Mutating a nanobody against an isochorismatase-like protein

The target was an isochorismatase-like domain-containing protein from Halomonadaceae.

Target sequence: MSATALLLIDAQNSFTARDYWQAERYQAFVPPLRRLIDAAHAAAMPLVRILHAEPGGGTPFDPALGLVTPLLEFTDRAAVTFTKRVHNAFTDTGLEAWLREHGIRRVVICGIRTEQCCETTARMTPRPGGRDGVTFSARCGSS

Starting nanobody, numbered sequentially along the chain: DVQLVESGGGLVQPGGSLRLSCAASESSFSLYLMAWYRQGPGEQRELVAVINSFGRTSYADSVKGRFTISRDNAKNMVYLLMSNLRPEDTAVYYCNRGLSSPWGQGTQVTVSS

Co-folded model of the target and the binder:
């Protein structure tokens, strides 16, 4: 298993229900994200999926209502899936413990709404092996 | 103001088939993920099937292999073809624009001998 993991953040059906969803921008996003995920598989990098959930709200982000699920273009098998409630994928998710347990020292971050969620997660990632474990993210989303 | 009208429900025998329809009243229909939900007696509404703007689909485990969701963007229609129906499929069926539209009245499906 590689010492680098690909974090796929917020690539979930919930966003397709939002007013700001732009299908044309998503279509342009699919090929580069597909290439990144395929390259990660070829490099034996574990895929870590992080989903965003807001339980009890009756919104597309309420897991009880069934849309907190991978975007249908990106249903690849993940080594692990975590659910977060804030922008930072490390908060209350067990992600850091998993990375340490599996010898992961670097992460590549991609996903949807990457300005908020991926950027915040990247700024807090350096904990597994200290600062030299920090990596950048590939920007993915309906920018 | 998306208005969604469900139809096609009825009484059907176990093992039978039924096709539900959902008519959307508005022109941006093709851009949205569309979903069928159902609510049985005394139960919470549950997701049954989704179809996204690219035509990809997903199903609840309880209906995989028996139900097929499809859409006709030219007619602003979504369909749910239900086959091999079971008493447990008895529910009011609702369509929705991925939880972003008001709920309609739904259409009752009753599976009974």
């Amino acid at each position: 298993m590689s010492a680098t993991a690909l974090l796929l953040i917020d690539a979930q059906n919930s966003f397709t229900a939002r007013d700001y969803w732009q299908a044309e921008r998503y279509q342009a996003f699919v090929p580069p994200l597909r290439r990144l995920i395929d390259a990660a598989h070829a490099a034996a990098m574990p895929l870590v999926r992080i989903l965003h959930a807001e339980p009890g709200g009756g919104t597309p982000f309420d897991p009880a209502l069934g849309l907190v699920t991978p975007l249908l273009e990106f249903t690849d098998r993940a080594a692990v899936t975590f659910t977060k409630r804030v922008h930072n994928a490390f908060t209350d998710t067990g992600l850091e413990a998993w990375l340490r347990e599996h010898g992961i020292r670097r992460v590549v971050i991609c996903g949807i709404r990457t300005e908020q969620c991926c950027e915040t997660t990247a700024r807090m990632t350096p904990r597994p092996g200290g600062r030299d474990g920090v990596t950048f993210s590939a920007r993915c989303g309906s920018s | 103001d998306v208005q969604l009208v469900e139809s096609g429900g009825g009484l059907v025998q176990p093992g039978g088939s039924l096709r539900l329809s959902c008519a959307a009243s508005e022109s941006s229909f093709s851009l949205y993920l569309m979903a069928w939900y159902r609510q049985g007696p005394g139960e919470q509404r549950e997701l049954v099937a989704v179809i996204n703007s690219f035509g990809r689909t997903s199903y609840a485990d309880s209906v995989k292999g028996r139900f097929t969701i499809s859409r006709d963007n030219a007619k602003n229609m979504v369909y749910l073809l239900m086959s091999n129906l079971r008493p447990e499929d008895t529910a009011v069926y609702y369509c929705n624009r991925g939880l972003s539209s008001p709920w309609g009245q739904g259409t009752q499906v009753t599976v009974s001998s």

All structures and binding effects here are model predictions, and experiments might show something different.

The first mutant combined p.Ser53Ala in CDR2 with p.Ser100Thr in CDR3 and was predicted to be harmless, with no real gain either. Position 53 had no lasting contact with the target as serine or alanine. Threonine added a methyl group at position 100 but rested against the target's helical Ala17 just as serine had. The starting nanobody remained the parent sequence.

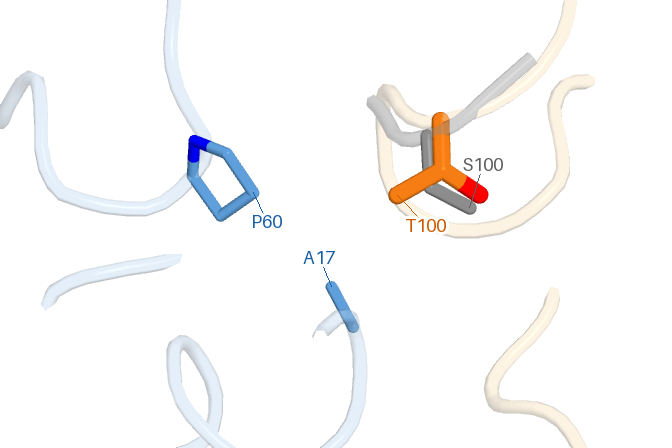
The p.Ser100Thr mutation near target Ala17 and Pro60, with the old side chain in gray, the new one in orange and target residues in blue. Only one of the repeated predictions is pictured each time, with dashes for its possible hydrogen bonds; some don't hold up in repeat predictions, and the text doesn't count them.

Two CDR3 mutations, p.Leu99Gly and p.Ser100Ala, were together computed to be favorable. Leu99 had leaned on the target's Pro60, Leu65 and Leu67, whereas glycine only brushed these residues and the target's Gly58 and Thr59. Ala100 kept a light touch on target Ala17. Elsewhere, the nanobody's Arg97 gained a salt bridge to target Asp19. A slimmer, more flexible CDR3 may have settled into a position that let these charges pair, outweighing the lost hydrophobic contact. Both mutations entered the parent sequence.

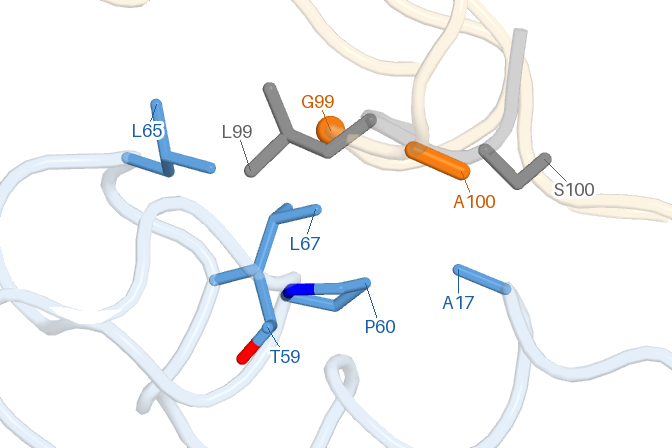
The p.Leu99Gly and p.Ser100Ala mutations with target Ala17, Thr59, Pro60, Leu65 and Leu67.

A mutant carrying p.Leu31Lys in CDR1 and p.Phe54Leu and p.Ser58Lys in CDR2 was predicted to be helpful. Leu31 had sat against target Ala23, while lysine skimmed Thr16, Asp19, Trp21 and Ala23, bringing a positive charge near an acidic residue. Leu54 retained phenylalanine's contacts with target Tyr26, Gln27 and Glu73, so these did not require a ring. Lys58 lay against target Leu72, which serine had hardly reached, plausibly using the hydrocarbon part of its side chain. The nanobody's Leu33 also gained a backbone-to-backbone hydrogen bond with target Thr16. All three mutations were carried forward, with their individual contributions unresolved.

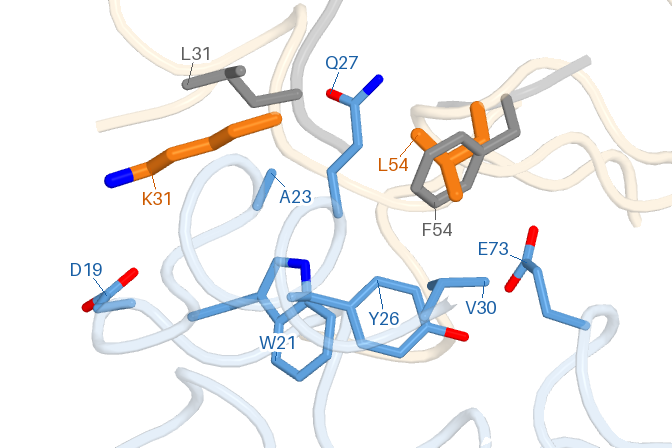
The p.Phe54Leu and p.Leu31Lys mutations with target Asp19, Trp21, Ala23, Tyr26, Gln27 and Glu73.

Pairing p.Ser53Arg with p.Gly99Tyr was predicted to be very harmful. In the parent sequence, Ser53 grazed target Ala23, and Gly99 lay lightly along the target's Gly58 to Pro60 loop, Leu65 and Leu67. The mutant could not be placed reliably on the target, so its contacts were unknown. Both new side chains were much larger, which made crowding a possible cause. Neither was kept.

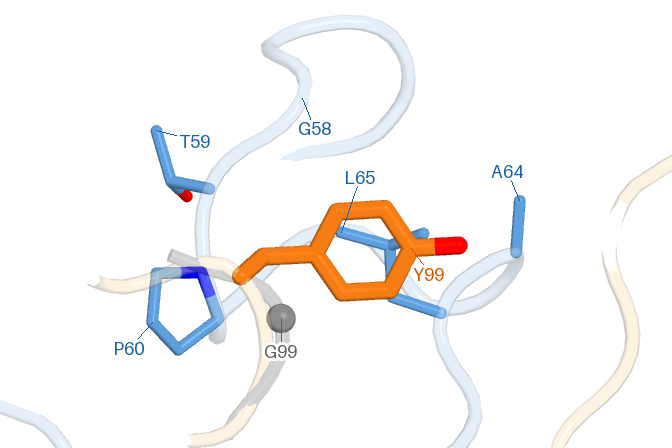
The p.Gly99Tyr mutation overlaid on the parent's pose, near target Gly58, Thr59, Pro60 and Leu65.

The combination of p.Leu33Met in CDR1 and p.Gly98His in CDR3 was computed to be strongly unfavorable. Leu33 had contacted target Asn13 and Leu67 and bonded to the Thr16 backbone; methionine kept only Asn13 and reached Leu72 instead. His98 pressed against target Asn13 and Leu67, where glycine had only grazed Ala17, Pro60 and Leu67. In the framework, Tyr37 lost its hydrogen bond and side-chain contact with target Leu65, and Leu47 left target Gly66. Histidine may have intruded on the space that Leu33 had used and shifted the nanobody. The parent sequence stood.

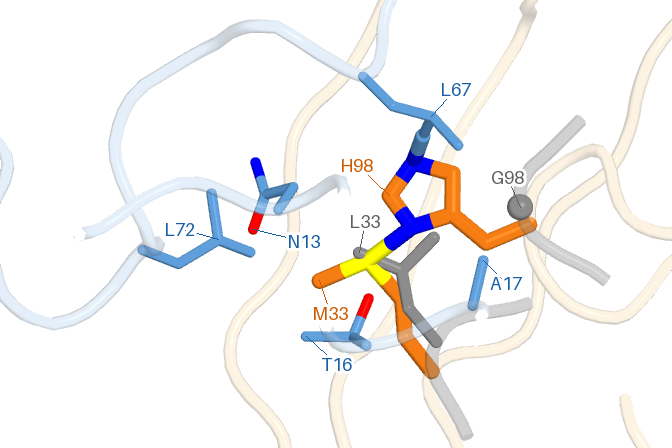
The p.Leu33Met and p.Gly98His mutations with target Asn13, Thr16, Ala17, Leu67 and Leu72.

Predictions marked p.Leu54Ile, p.Lys58Leu and p.Gly98Leu as very harmful together. No trustworthy complex emerged to compare with the parent's, in which Leu54 met target Tyr26, Gln27 and Glu73, and Lys58 met Leu72. Isoleucine moved a branch closer to the backbone, Leu58 removed a charge, and Leu98 added bulk beside target Pro60 and Leu67. Any of these could have mattered, and all were dropped.

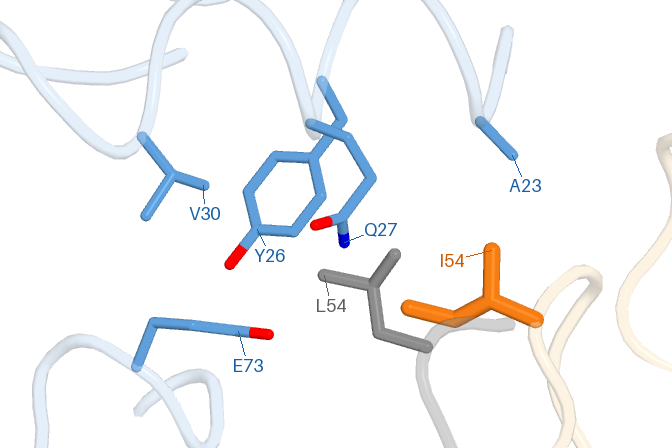
The p.Leu54Ile mutation with target Ala23, Tyr26, Gln27, Val30 and Glu73.

With p.Tyr32Phe, p.Lys58Tyr and p.Gly99Asp, the computed effect was highly unfavorable. In CDR1, Tyr32 had rested on target Ala17 and Asp19, but phenylalanine, lacking the hydroxyl, held only Asp19. Tyr58 still met target Leu72. Asp99 just reached target Ala17 and Pro60, losing glycine's light contact with Leu65 and Leu67, and its charge probably suited this largely nonpolar patch poorly. The nanobody's Leu33 now lay against target Thr16 but lost the backbone hydrogen bond to it. The parent sequence was retained.

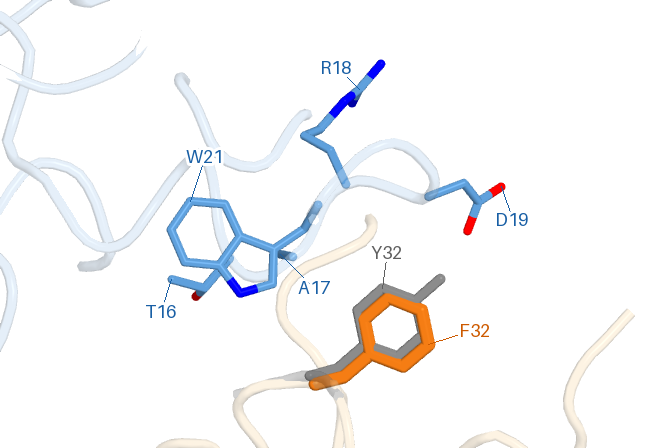
The p.Tyr32Phe mutation with target Thr16, Ala17, Arg18, Asp19 and Trp21.

The neighboring CDR2 mutations p.Asn52His and p.Ser53Val were predicted to be severely harmful. Asn52 had nestled against target Leu72 while hydrogen bonding to Glu73, both loop residues. The mutant's binding mode was too uncertain to interpret. A histidine ring might not have reproduced the amide's geometry, although the bulkier valine near target Ala23 could also have interfered. Both were discarded.

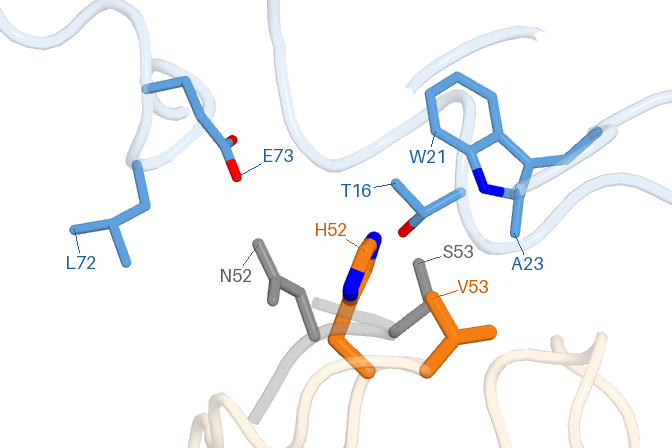
The p.Asn52His and p.Ser53Val mutations with target Trp21, Ala23, Leu72 and Glu73.

Introducing p.Leu33Tyr alongside p.Thr57Leu in CDR2 was computed to be very unfavorable. Thr57 had only marginal contact with target Leu72, whereas Leu33 engaged Asn13, Thr16 and Leu67. The mutant yielded no dependable arrangement with the target. Tyrosine may have been too large for leucine's place, though the effect of Leu57 could not be separated. The parent sequence did not change.

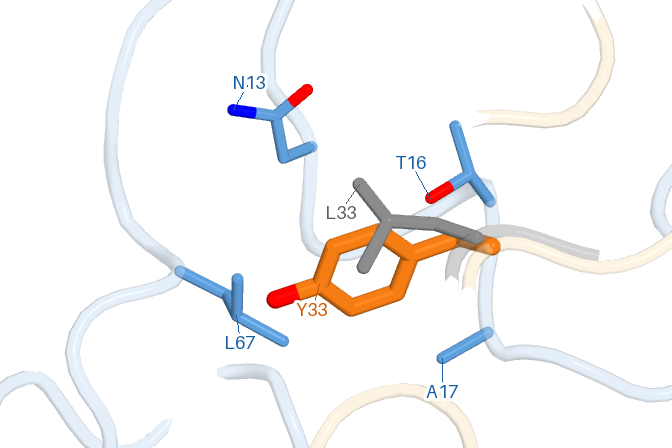
The p.Leu33Tyr mutation superimposed on the parent's pose, near target Asn13, Thr16, Ala17 and Leu67.

Next came p.Tyr32Ser with p.Gly99Leu, a pair predicted to be harmful. Serine gave up tyrosine's contacts with target Ala17 and Asp19 and only grazed Thr16. The restored Leu99 met target Pro60 without recovering its original contacts with Leu65 and Leu67. Although the nanobody's Ala100 gained contact with the target's Gly58, Leu33 lost both target Leu67 and the backbone bond to Thr16. The new CDR3 contacts apparently could not make up for a loosened CDR1, and the mutant was set aside.

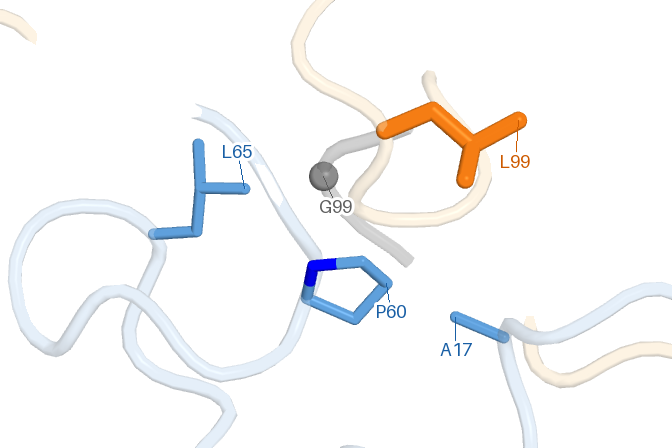
The p.Gly99Leu mutation with target Ala17, Pro60 and Leu65.

For p.Tyr32His with p.Ala100Gly, the computed effect was favorable. Histidine exchanged tyrosine's contacts with target Ala17 and Asp19 for a hydrogen bond to the backbone of Arg18, in the loop just past the helix. Gly100 lightly touched target Ala17, Asp19 and Pro60, where alanine had brushed only Pro60. The nanobody's Leu33 added contact with target Thr16 while keeping its backbone bond. A compact polar ring and a trimmed CDR3 may have allowed a closer fit, and this mutant became the parent sequence.

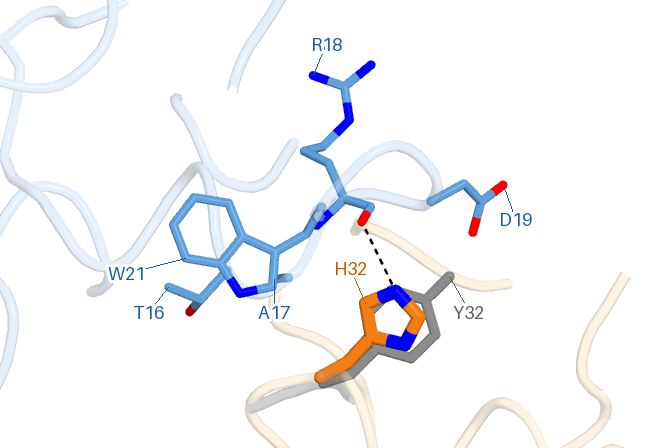
The p.Tyr32His mutation with target Thr16, Ala17, Arg18, Asp19 and Trp21.

In CDR1, p.His32Leu and p.Leu33Ser were jointly predicted to be very harmful. The model found no convincing placement for this mutant. Leucine's side chain could not supply histidine's hydrogen bond to target Arg18, and serine offered little of Leu33's nonpolar surface to target Asn13, Thr16 and Leu67. Two adjacent anchors had probably been weakened at once, and the parent sequence stayed.

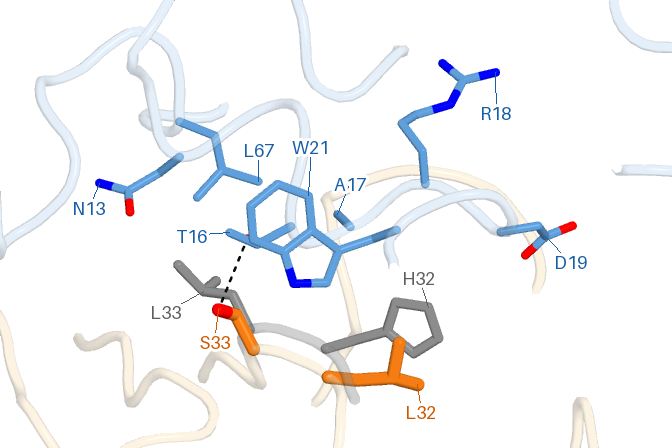
The p.Leu33Ser and p.His32Leu mutations with target Asn13, Thr16, Arg18 and Leu67.

A mutant with p.Asn52Thr and p.Gly100Thr was computed to be strongly unfavorable. Its position on the target was unresolved. Threonine, shorter than asparagine, may have failed to reach target Glu73. Thr100 added bulk where glycine lay near target Ala17, Asp19 and Pro60. The first mutant had tolerated Thr100, which pointed toward position 52, but CDR3 had changed since then. Neither mutation was adopted.

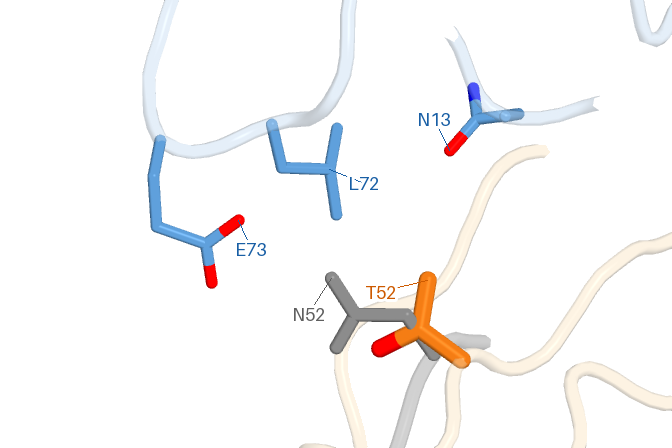
The p.Asn52Thr mutation with target Asn13, Leu72 and Glu73.

Together, p.Leu33Phe and p.Gly100Leu were predicted to be highly harmful. Again no credible complex was obtained. Like tyrosine before it, phenylalanine might have overfilled the space between target Asn13, Thr16 and Leu67, while Leu100 could have crowded Ala17 and Pro60. The parent sequence was kept.

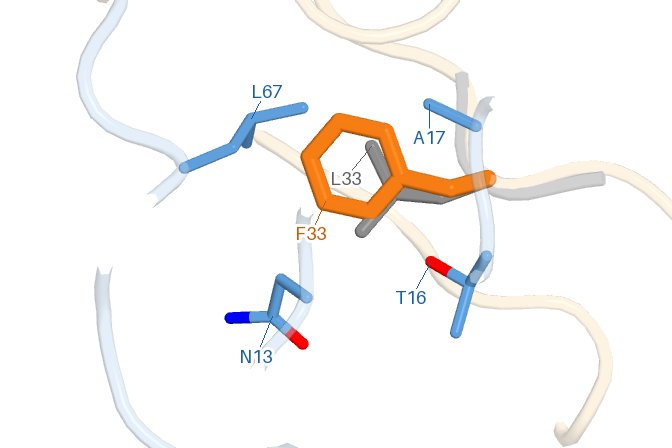
The p.Leu33Phe mutation laid over the parent's pose, near target Asn13, Thr16, Ala17 and Leu67.

The set p.Leu54Trp, p.Thr57Ser and p.Gly98Thr was computed to be very unfavorable. Trp54 preserved leucine's contacts with target Tyr26, Gln27 and Glu73, and Ser57 skimmed Leu72 as threonine had. Thr98 leaned on target Leu67, replacing glycine's light contacts with Thr59, Pro60, Leu65 and Leu67. The nanobody's Lys31 gained a salt bridge to target Glu24, but His32 lost its bond to target Arg18, and Leu33 lost both its bond and its side-chain contact with target Thr16. Added bulk at position 54 or 98 may have displaced CDR1. None of the three was retained.

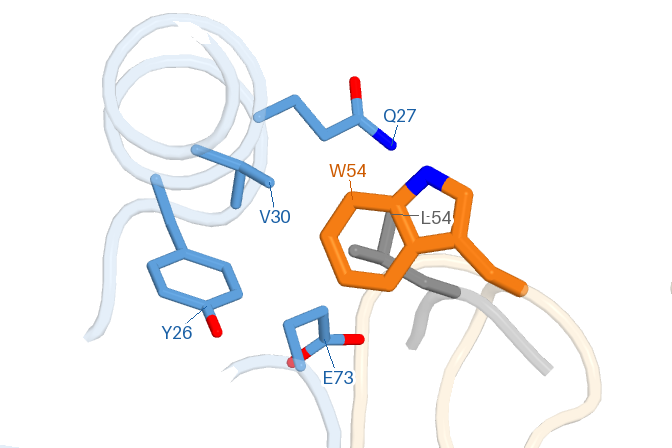
The p.Leu54Trp mutation with target Tyr26, Gln27, Val30 and Glu73.

Combining p.Leu33Pro, p.Val50Ala and p.Gly98Thr was predicted to be severely harmful. The mutant had no reliable modeled contacts. Proline lacks a backbone amide hydrogen and restricts the chain, so it could have disrupted the bond to target Thr16. Ala50 shortened a CDR2 residue that had only just reached target Leu67 and Leu72, and Thr98 again added a side chain near Leu67. The parent sequence was unchanged.

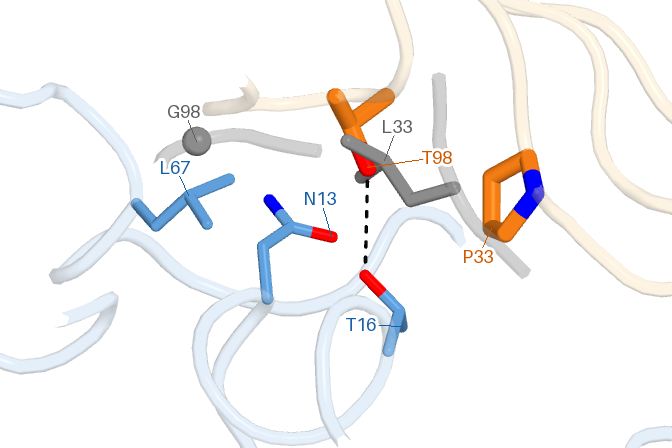
The p.Leu33Pro and p.Gly98Thr mutations with target Asn13, Thr16 and Leu67.

The best design overall was therefore the mutant that introduced His32 and Gly100. It differed from the start by p.Leu31Lys, p.Tyr32His, p.Phe54Leu, p.Ser58Lys, p.Leu99Gly and p.Ser100Gly, and was predicted to be a large improvement, with a confidently modeled interface.

Final sequence: DVQLVESGGGLVQPGGSLRLSCAASESSFSKHLMAWYRQGPGEQRELVAVINSLGRTKYADSVKGRFTISRDNAKNMVYLLMSNLRPEDTAVYYCNRGGGSPWGQGTQVTVSS

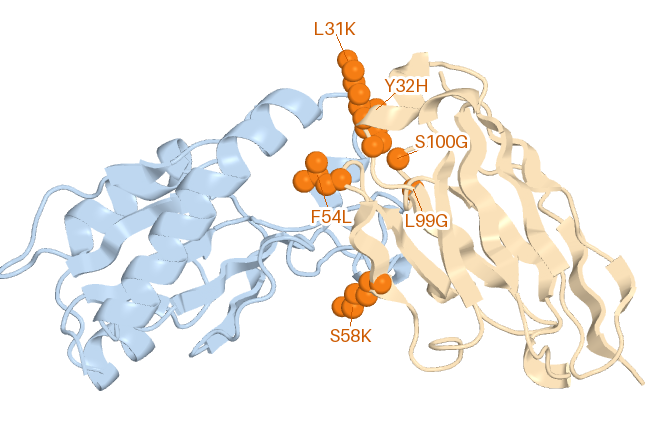
The final complex, with the target in pale blue, the nanobody in pale orange and side chains that differ from the start as orange spheres.

For this target, the predictions favored a nanobody that gripped the stretch from Thr16 to Asp19, largely through its backbone. That meant a hydrogen-bonding histidine at 32, a medium-sized hydrophobic leucine at 33, and Arg97 bonding to the backbone of target Ala17 and Arg18 while pairing with Asp19. Around target Leu72 and Glu73, they favored the amide of Asn52, the positive charge of Arg56 and the long side chain of Lys58. Leu54 sufficed against target Tyr26 and Gln27, Lys31 covered target Ala23, and framework Tyr37 and Leu47 held target Leu65 and Gly66.

The predictions also favored glycines at 98, 99 and 100, and argued against bulk at 98 and 99, replacement of Leu33 or Asn52, and new contacts gained at the expense of CDR1's hydrogen bonds. Because every mutant carried several mutations, these preferences were inferred from combinations rather than established one position at a time.